Designing a minibinder against a GCN5-related N-acetyltransferase

Target, from Candidatus Marinimicrobia: MDETKITLHRWQEPAACHVIQKIRYEVFVEEQKVPADEEIDRFDPVSLHVLVHLKTRNGVYEPVATGRLISDGHIGRIAVLKPYRGRGIGLLMMEVLEKKAMEKGISTVELDAQLQALPFYEKAGYIPYGCVFMDAGILHKKMKKILNNRNNEM

Starting binder, 72 residues: QPAGSPNPKLSADQKKAVEQLEKAIEEIDDDKSGGSKQVMRELVEEMKETDDDKDFKRYAQALTKLIKIVRQ

Backbone model:
């Protein structure tokens, strides 16, 4: 039986930062071949970071996913470790980050979607715009979502 | 079929790949994947216009993967 813990962090928290970097390194650098020197950027120290833990069948909580929100409403660095994909963790993180954006008075969130993730973000309510572009060797498309005041915590 | 002018720099194999991708894209149901379908169309037009075989292959690989994901 899986139990999910979601926590929010700043980059300046050493233990959380280490775990976030480990997940991002595994997904972006090792799996996707993003150059290691491009993975951390100048926005990490000023972003809100989400960290997801799952309780495994051994009873241990393992960190499995991370994502971030920049103060201007840009969501990025969405990473779910491969064994834990397809369980709704990515969508849950998007909902948490979007709620935090709304609390900060942000009405539109944006992201740069890897092309293979377009169907996921479309399901999450994002609409593509602009031109396809290359970043870190991977094709991307900009997407945005207008946030509303609908109560999603009924 | 799309009626665009053929790019004379594309090989016969590349022209065939474009035609197959265009057919596969247009068979996708719009009601769940309309935004993704439109992006796929845009990328096929980039494939037709590029004179760089590396870009052609990159776009083709991305389209093939995306079509497979949308069809699931």
């Amino acid at each position: 039986m899986d139990e999910t813990k979601i926590t929010l962090h700043r980059w300046q928290e050493p233990a959380a930062c280490h775990v976030i970097q480990k997940i991002r390194y595994e997904v972006f650098v090792e799996e996707q071949k993003v150059p290691a020197d491009e993975e951390i950027d100048r926005f990490d120290p000023v972003s809100l970071h989400v960290l997801v833990h799952l309780k495994t069948r051994n009873g241990v909580y393992e960190p499995v996913a991370t994502g971030r929100l920049i103060s201007d409403g840009h969501i990025g660095r969405i990473a779910v470790l491969k064994p834990y994909r397809g369980r709704g963790i990515g969508l849950l993180m998007m909902e948490v980050l979007e709620k935090k954006a709304m609390e900060k008075g942000i009405s539109t969130v944006e992201l740069d979607a890897q092309l293979q993730a377009l169907p996921f973000y479309e399901k999450a309510g994002y609409i593509p715009y602009g031109c396809v572009f290359m970043d870190a060797g991977i094709l991307h498309k900009k997407m945005k979502k207008i946030l509303n005041n609908r109560n999603n915590e009924m | 079929q799309p009626a665009g002018s053929p790019n004379p720099k594309l090989s016969a194999d590349q022209k065939k790949a474009v035609e197959q991708l265009e057919k596969a894209i247009e068979e996708i149901d719009d009601d769940k994947s309309g935004g993704s379908k439109q992006v796929m169309r845009e990328l096929v037009e980039e494939m037709k216009e590029t004179d760089d075989d590396k870009d052609f292959k990159r776009y083709a690989q991305a389209l093939t993967k995306l079509i497979k994901i949308v069809r699931q």

The target site combines a helical stretch (L115, Q116, L118, P119, E122), loop residues (including P128 and V132) and strand residues (M134, L139, K141, M143). The binder meets it with helices 2 and 3. Residues numbered above 100 always belong to the target, and all replacements are in the binder.

All structures and binding effects here come from computation, not experiment. Each round is compared with the parent sequence, the best design up to that point.

1. R58, in helix 3, rests against M134 and L139. How does R58→E compare with the parent sequence? Prediction: It probably matches it, so R58 stays. Glutamate only grazes both residues, suggesting that these contacts contribute little.

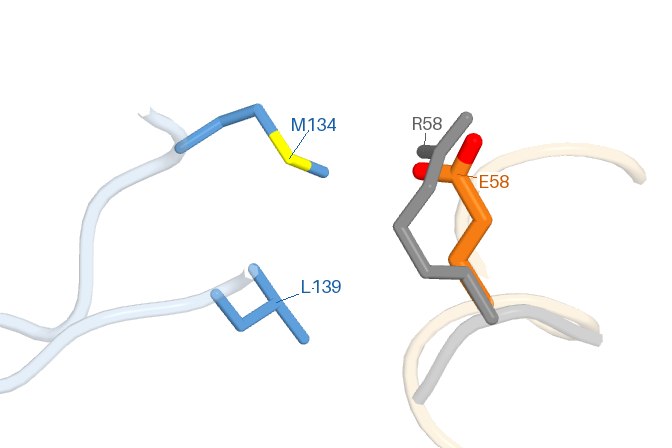
R58→E beside target M134 and L139, with the old side chain gray, the new one orange and target residues blue. Only one of the repeated predictions is pictured each time, with dashes for its possible hydrogen bonds; the discussion ignores those that don't recur across predictions.

2. V39, in helix 2, sits among L118, P128 and K141, while R58 touches M134 and L139. Do V39→W and R58→L together strengthen or weaken binding? Prediction: They are expected to weaken it greatly and are dropped. No reliable binding arrangement emerges. Tryptophan may overfill the valine's space, but neither replacement is tested alone.

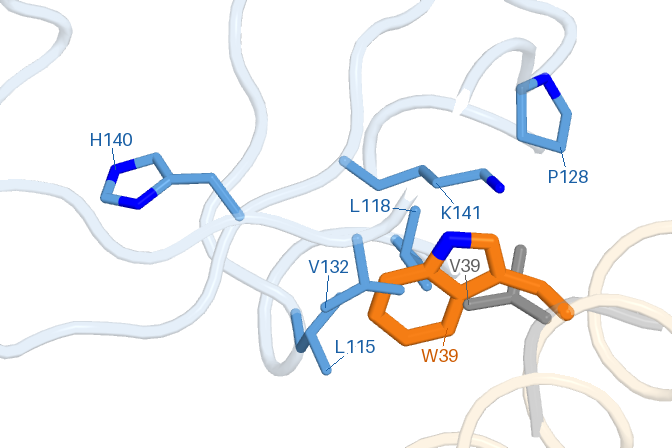
V39→W, laid onto the earlier pose, with target L115, L118, P128, V132, H140 and K141.

3. L66, in helix 3, contacts L118 and P119. Is L66→F helpful, harmful or neutral? Prediction: Very harmful, so L66 stays. The binder cannot be placed with confidence, perhaps because a rigid aromatic ring fits poorly against the target helix.

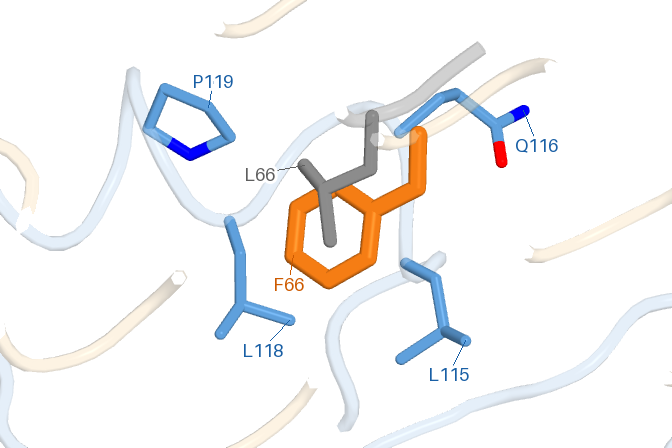
L66→F with target L115, Q116, L118 and P119.

4. K65, in helix 3, lies against Q116. How does K65→R fare against the parent sequence? Prediction: It probably performs far worse and is dropped. Arginine hydrogen-bonds to the G137 backbone, and the binder shifts. Some new packing appears, but S36 loses its hydrogen bonds to E122 and V39 leaves P128, losses that may outweigh the gains.

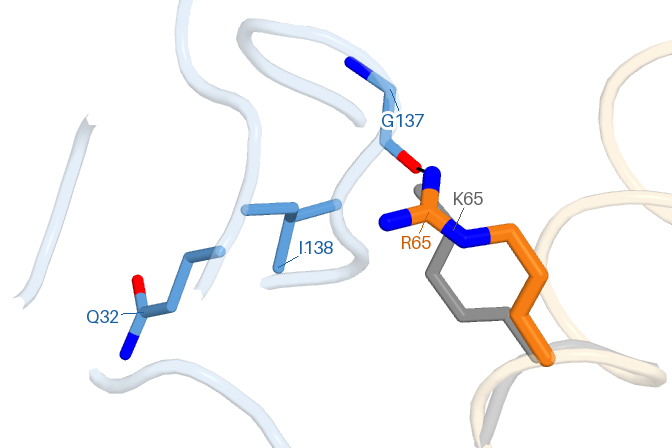
K65→R, with the old binder laid onto the new pose, near target Q32, G137 and I138.

5. G34, early in helix 2, makes a backbone hydrogen bond to E122. Does G34→S strengthen or weaken binding? Prediction: It is expected to strengthen it, and S34 joins the parent sequence. The same bond persists, so contacts do not explain the gain. Replacing flexible glycine may steady the backbone.

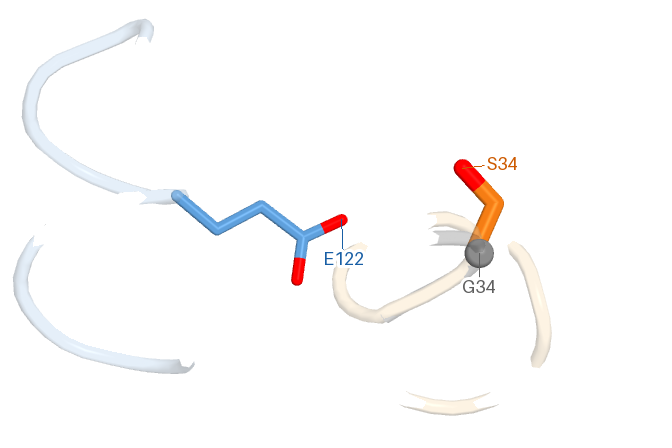
G34→S beside target E122.

6. L66 packs against L118 and P119. Does L66→M help, hurt or make no difference? Prediction: It hurts, and leucine is retained. Methionine contacts L115 instead. Taken with the phenylalanine result, this suggests that leucine's compact, branched shape matters beyond its hydrophobicity.

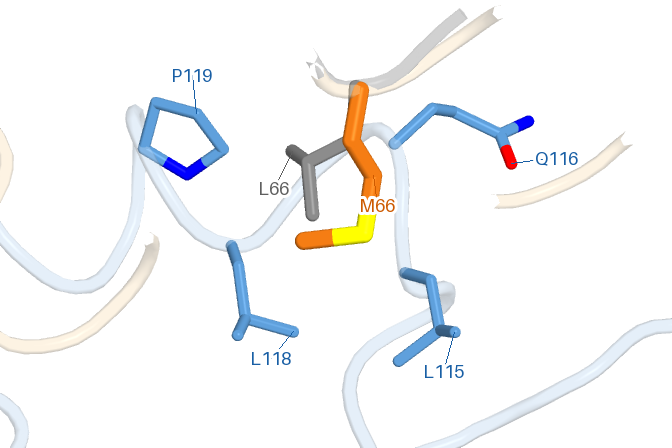
L66→M with target L115, Q116, L118 and P119.

7. R58 still touches M134 and L139. With S34 present, how does R58→E compare? Prediction: It probably matches the parent sequence, which stays unchanged. Glutamate keeps only M134, and I69 loses contact with P119. A positive charge seems unnecessary at position 58.

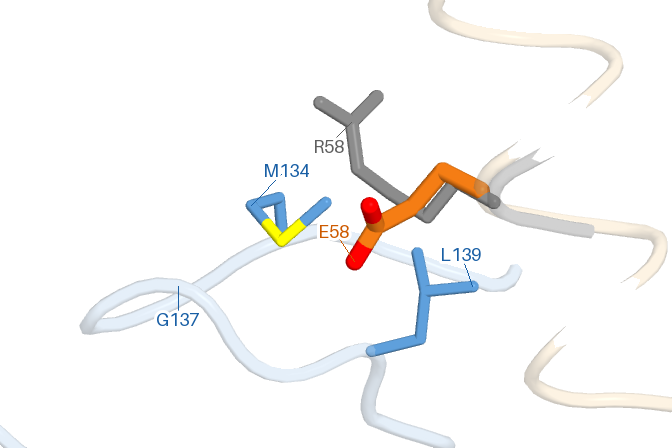
R58→E with target M134, G137 and L139.

8. S36, in helix 2, hydrogen-bonds to E122 through both backbone and side chain. Does S36→T strengthen or weaken binding? Prediction: Modelled binding strengthens, and T36 is carried forward. Both bonds survive, although L66 leaves L118. Threonine keeps the hydroxyl and adds a methyl group, which may help hold that hydroxyl toward the carboxylate.

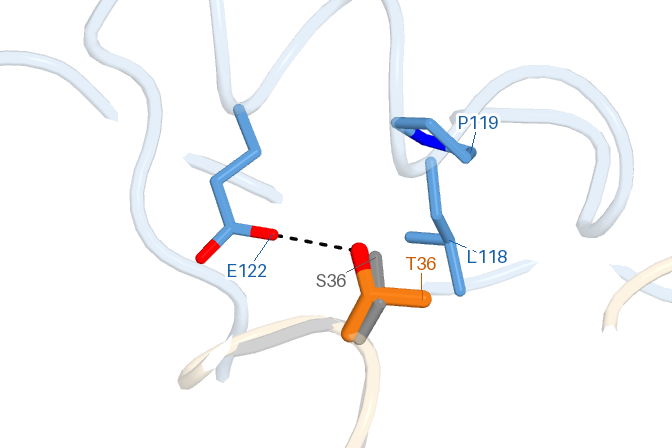
S36→T with target L118, P119 and E122.

9. T36 bonds to E122, and R58 lies by M134 and L139. Are T36→H and R58→E together helpful, harmful or neutral? Prediction: Very harmful, so neither is kept. The complex has no dependable geometry. Since R58→E is neutral in earlier rounds, the likelier cause is trading threonine's small hydroxyl-bearing side chain for a ring.

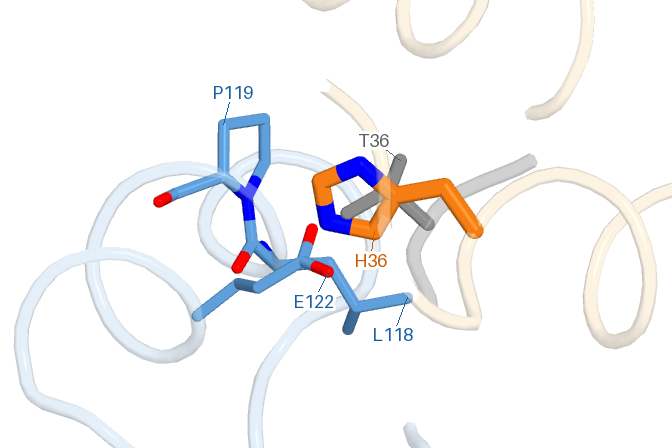
T36→H with target L118, P119 and E122.

10. G35, in helix 2, bonds to E122 through its backbone. How does G35→F compare with the parent sequence? Prediction: It probably underperforms and is set aside. Phenylalanine keeps the bond and packs against E122, I127 and P128. T36 gains L118 and P119, while L115 touches L66 instead of L43. The large ring may force a less favorable fit despite the added contacts.

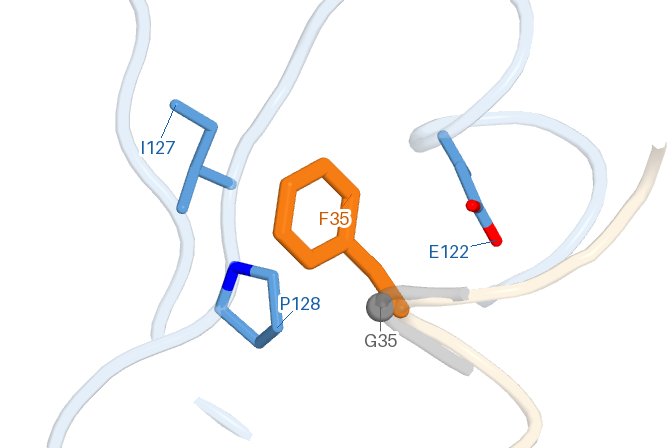
G35→F with target E122, I127 and P128.

11. T36 bonds to E122, and V70, in helix 3, touches P119. Do T36→N and V70→M strengthen or weaken binding? Prediction: They are expected to weaken it sharply, and the parent sequence stands. The binder's placement becomes uncertain. Losing the hydroxyl or crowding P119 could be responsible, but the effects cannot be separated.

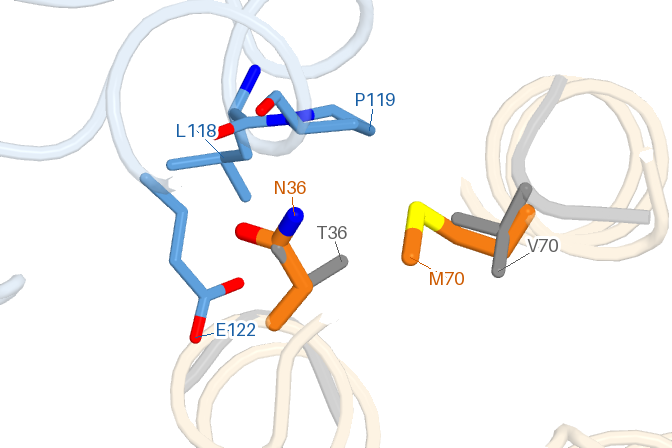
T36→N and V70→M, laid onto the earlier pose, with target L118, P119 and E122.

12. T36 offers E122 both its backbone and its hydroxyl. Does T36→L help, hurt or make no difference? Prediction: It hurts badly, so T36 stays. Leucine packs against L118, P119 and E122, and L66 regains L118, but positions 34, 35 and 36 all lose their hydrogen bonds to E122. Nonpolar packing apparently cannot substitute for this polar network.

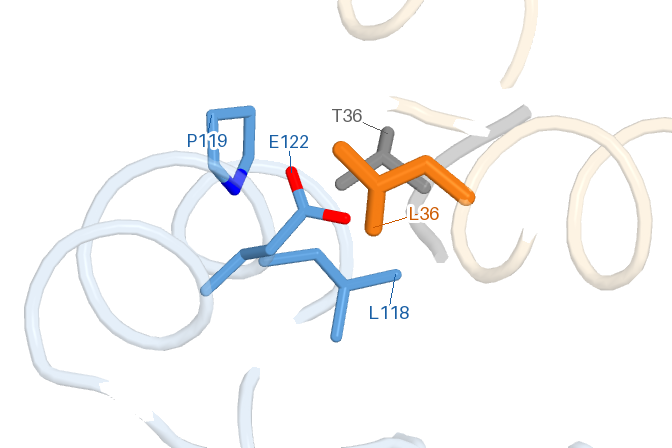
T36→L with target L118, P119 and E122.

13. S33, in helix 2, only brushes E122, while the G35 backbone bonds to it. How do S33→Y and G35→V together compare with the parent sequence? Prediction: They probably outperform it, and both are carried forward. Tyrosine rests on P119, while valine keeps the backbone bond and packs against E122 and P128. T36 gains L118, L66 gains Q116, and L43 loses L115. Packing around an intact hydrogen-bond network may explain the gain, though neither replacement can be credited alone.

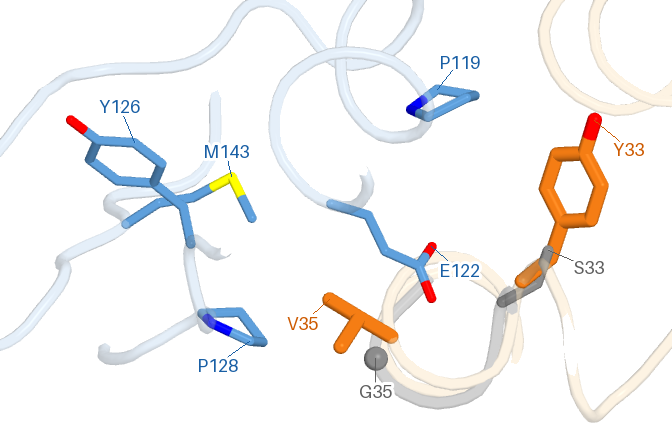
S33→Y and G35→V with target P119, E122, Y126, P128 and M143.

14. V35 touches P128 and E122, bonding to the latter through its backbone. Does V35→I strengthen or weaken binding? Prediction: Neither; computed binding stays about the same, and V35 remains. Isoleucine makes the same contacts, so its extra carbon seems tolerated without adding anything.

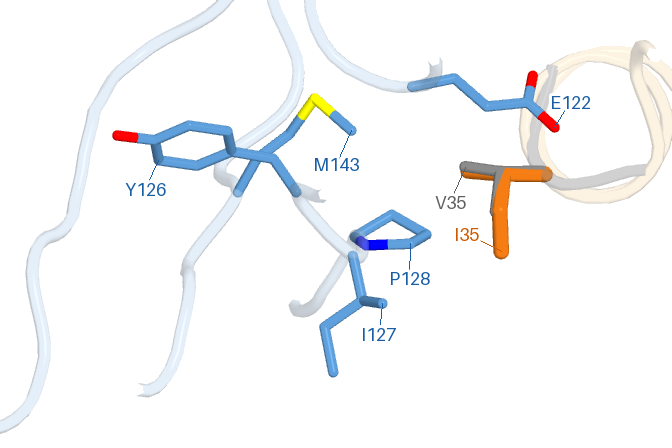
V35→I with target E122, Y126, I127, P128 and M143.

15. T36 now contacts L118 and P119 as well as bonding to E122. Is T36→Q helpful, harmful or neutral? Prediction: Very harmful, and it is discarded. No trustworthy pose results. Glutamine can donate hydrogen bonds, but is probably too long to do so where serine and threonine do.

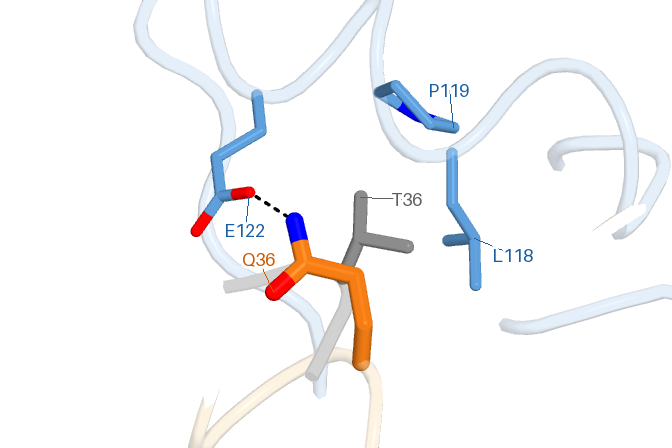
T36→Q with target L118, P119 and E122.

16. K32, in the loop before helix 2, scarcely reaches E122. How does K32→R fare against the parent sequence? Prediction: It probably matches it, so K32 stays. Arginine is similarly peripheral, which may explain why exchanging these positive side chains matters little.

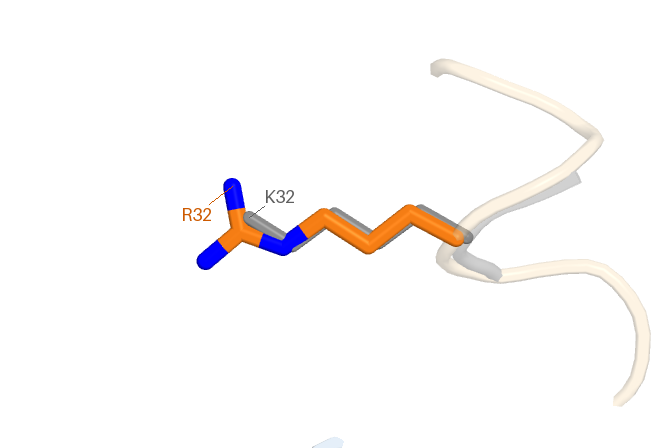
K32→R, with no target residue close enough to be drawn.

17. Y33 rests on P119, and L43, farther along helix 2, on V132. Do Y33→A and L43→A strengthen or weaken binding? Prediction: They are expected to weaken it greatly and are dropped. A33 merely grazes E122, and A43 hardly reaches V132. L139 touches A62 instead of R58, and K65 gains a hydrogen bond to Q116. Lost hydrophobic packing is the likely cause, with each position's share unknown.

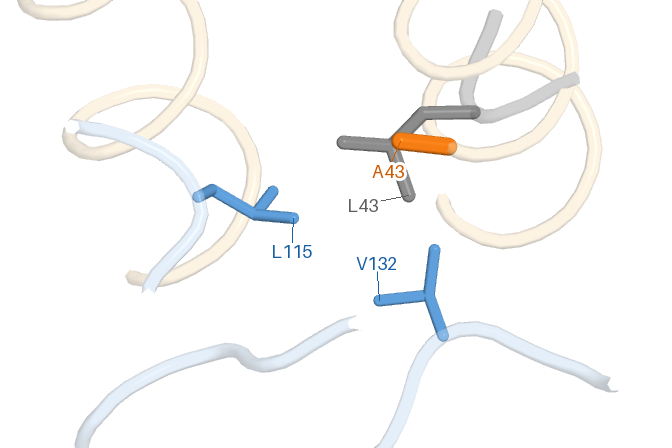
L43→A with target L115 and V132.

The best design, from round 13, carries S33→Y, G34→S, G35→V and S36→T. It is predicted to bind far better than the starting binder, with a confidently modelled interface.

Final sequence: QPAGSPNPKLSADQKKAVEQLEKAIEEIDDDKYSVTKQVMRELVEEMKETDDDKDFKRYAQALTKLIKIVRQ

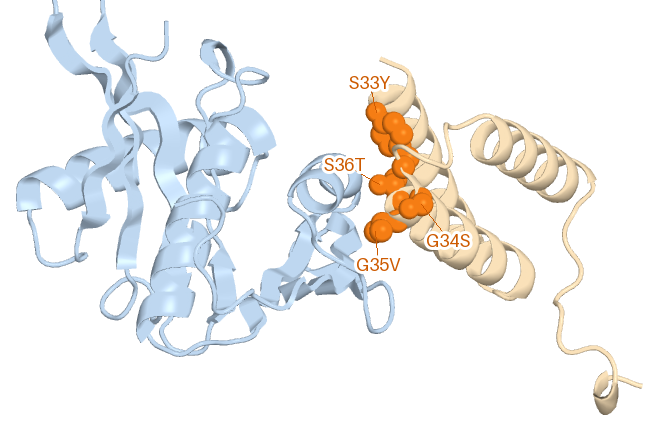
The whole final complex, with the target pale blue, the binder pale orange and side chains that differ from the start as orange spheres.

The predictions favor a binder that holds target E122 with the start of helix 2, using the backbone of positions 34 to 36 and a short hydroxyl side chain at 36, preferably threonine. They prefer serine to glycine at 34. Around this network, they favor tyrosine at 33 against P119, combined with valine or isoleucine at 35 against P128.

Farther along, the favored design keeps V39 among L118, P128 and K141, L43 on V132, and L66 against Q116 and P119. It also retains a salt bridge from E42 to K141, Y59 on L139 and I69 on Q116, although these three positions are never varied. Position 32 accepts lysine or arginine, and 58 accepts either charge.

The predictions argue against larger side chains at 36, phenylalanine at 35, phenylalanine or methionine at 66, and arginine at 65. They also disfavor pairing W39 with L58, or trimming both 33 and 43 to alanine. Above all, they discourage gaining packing at the expense of the hydrogen bonds to E122.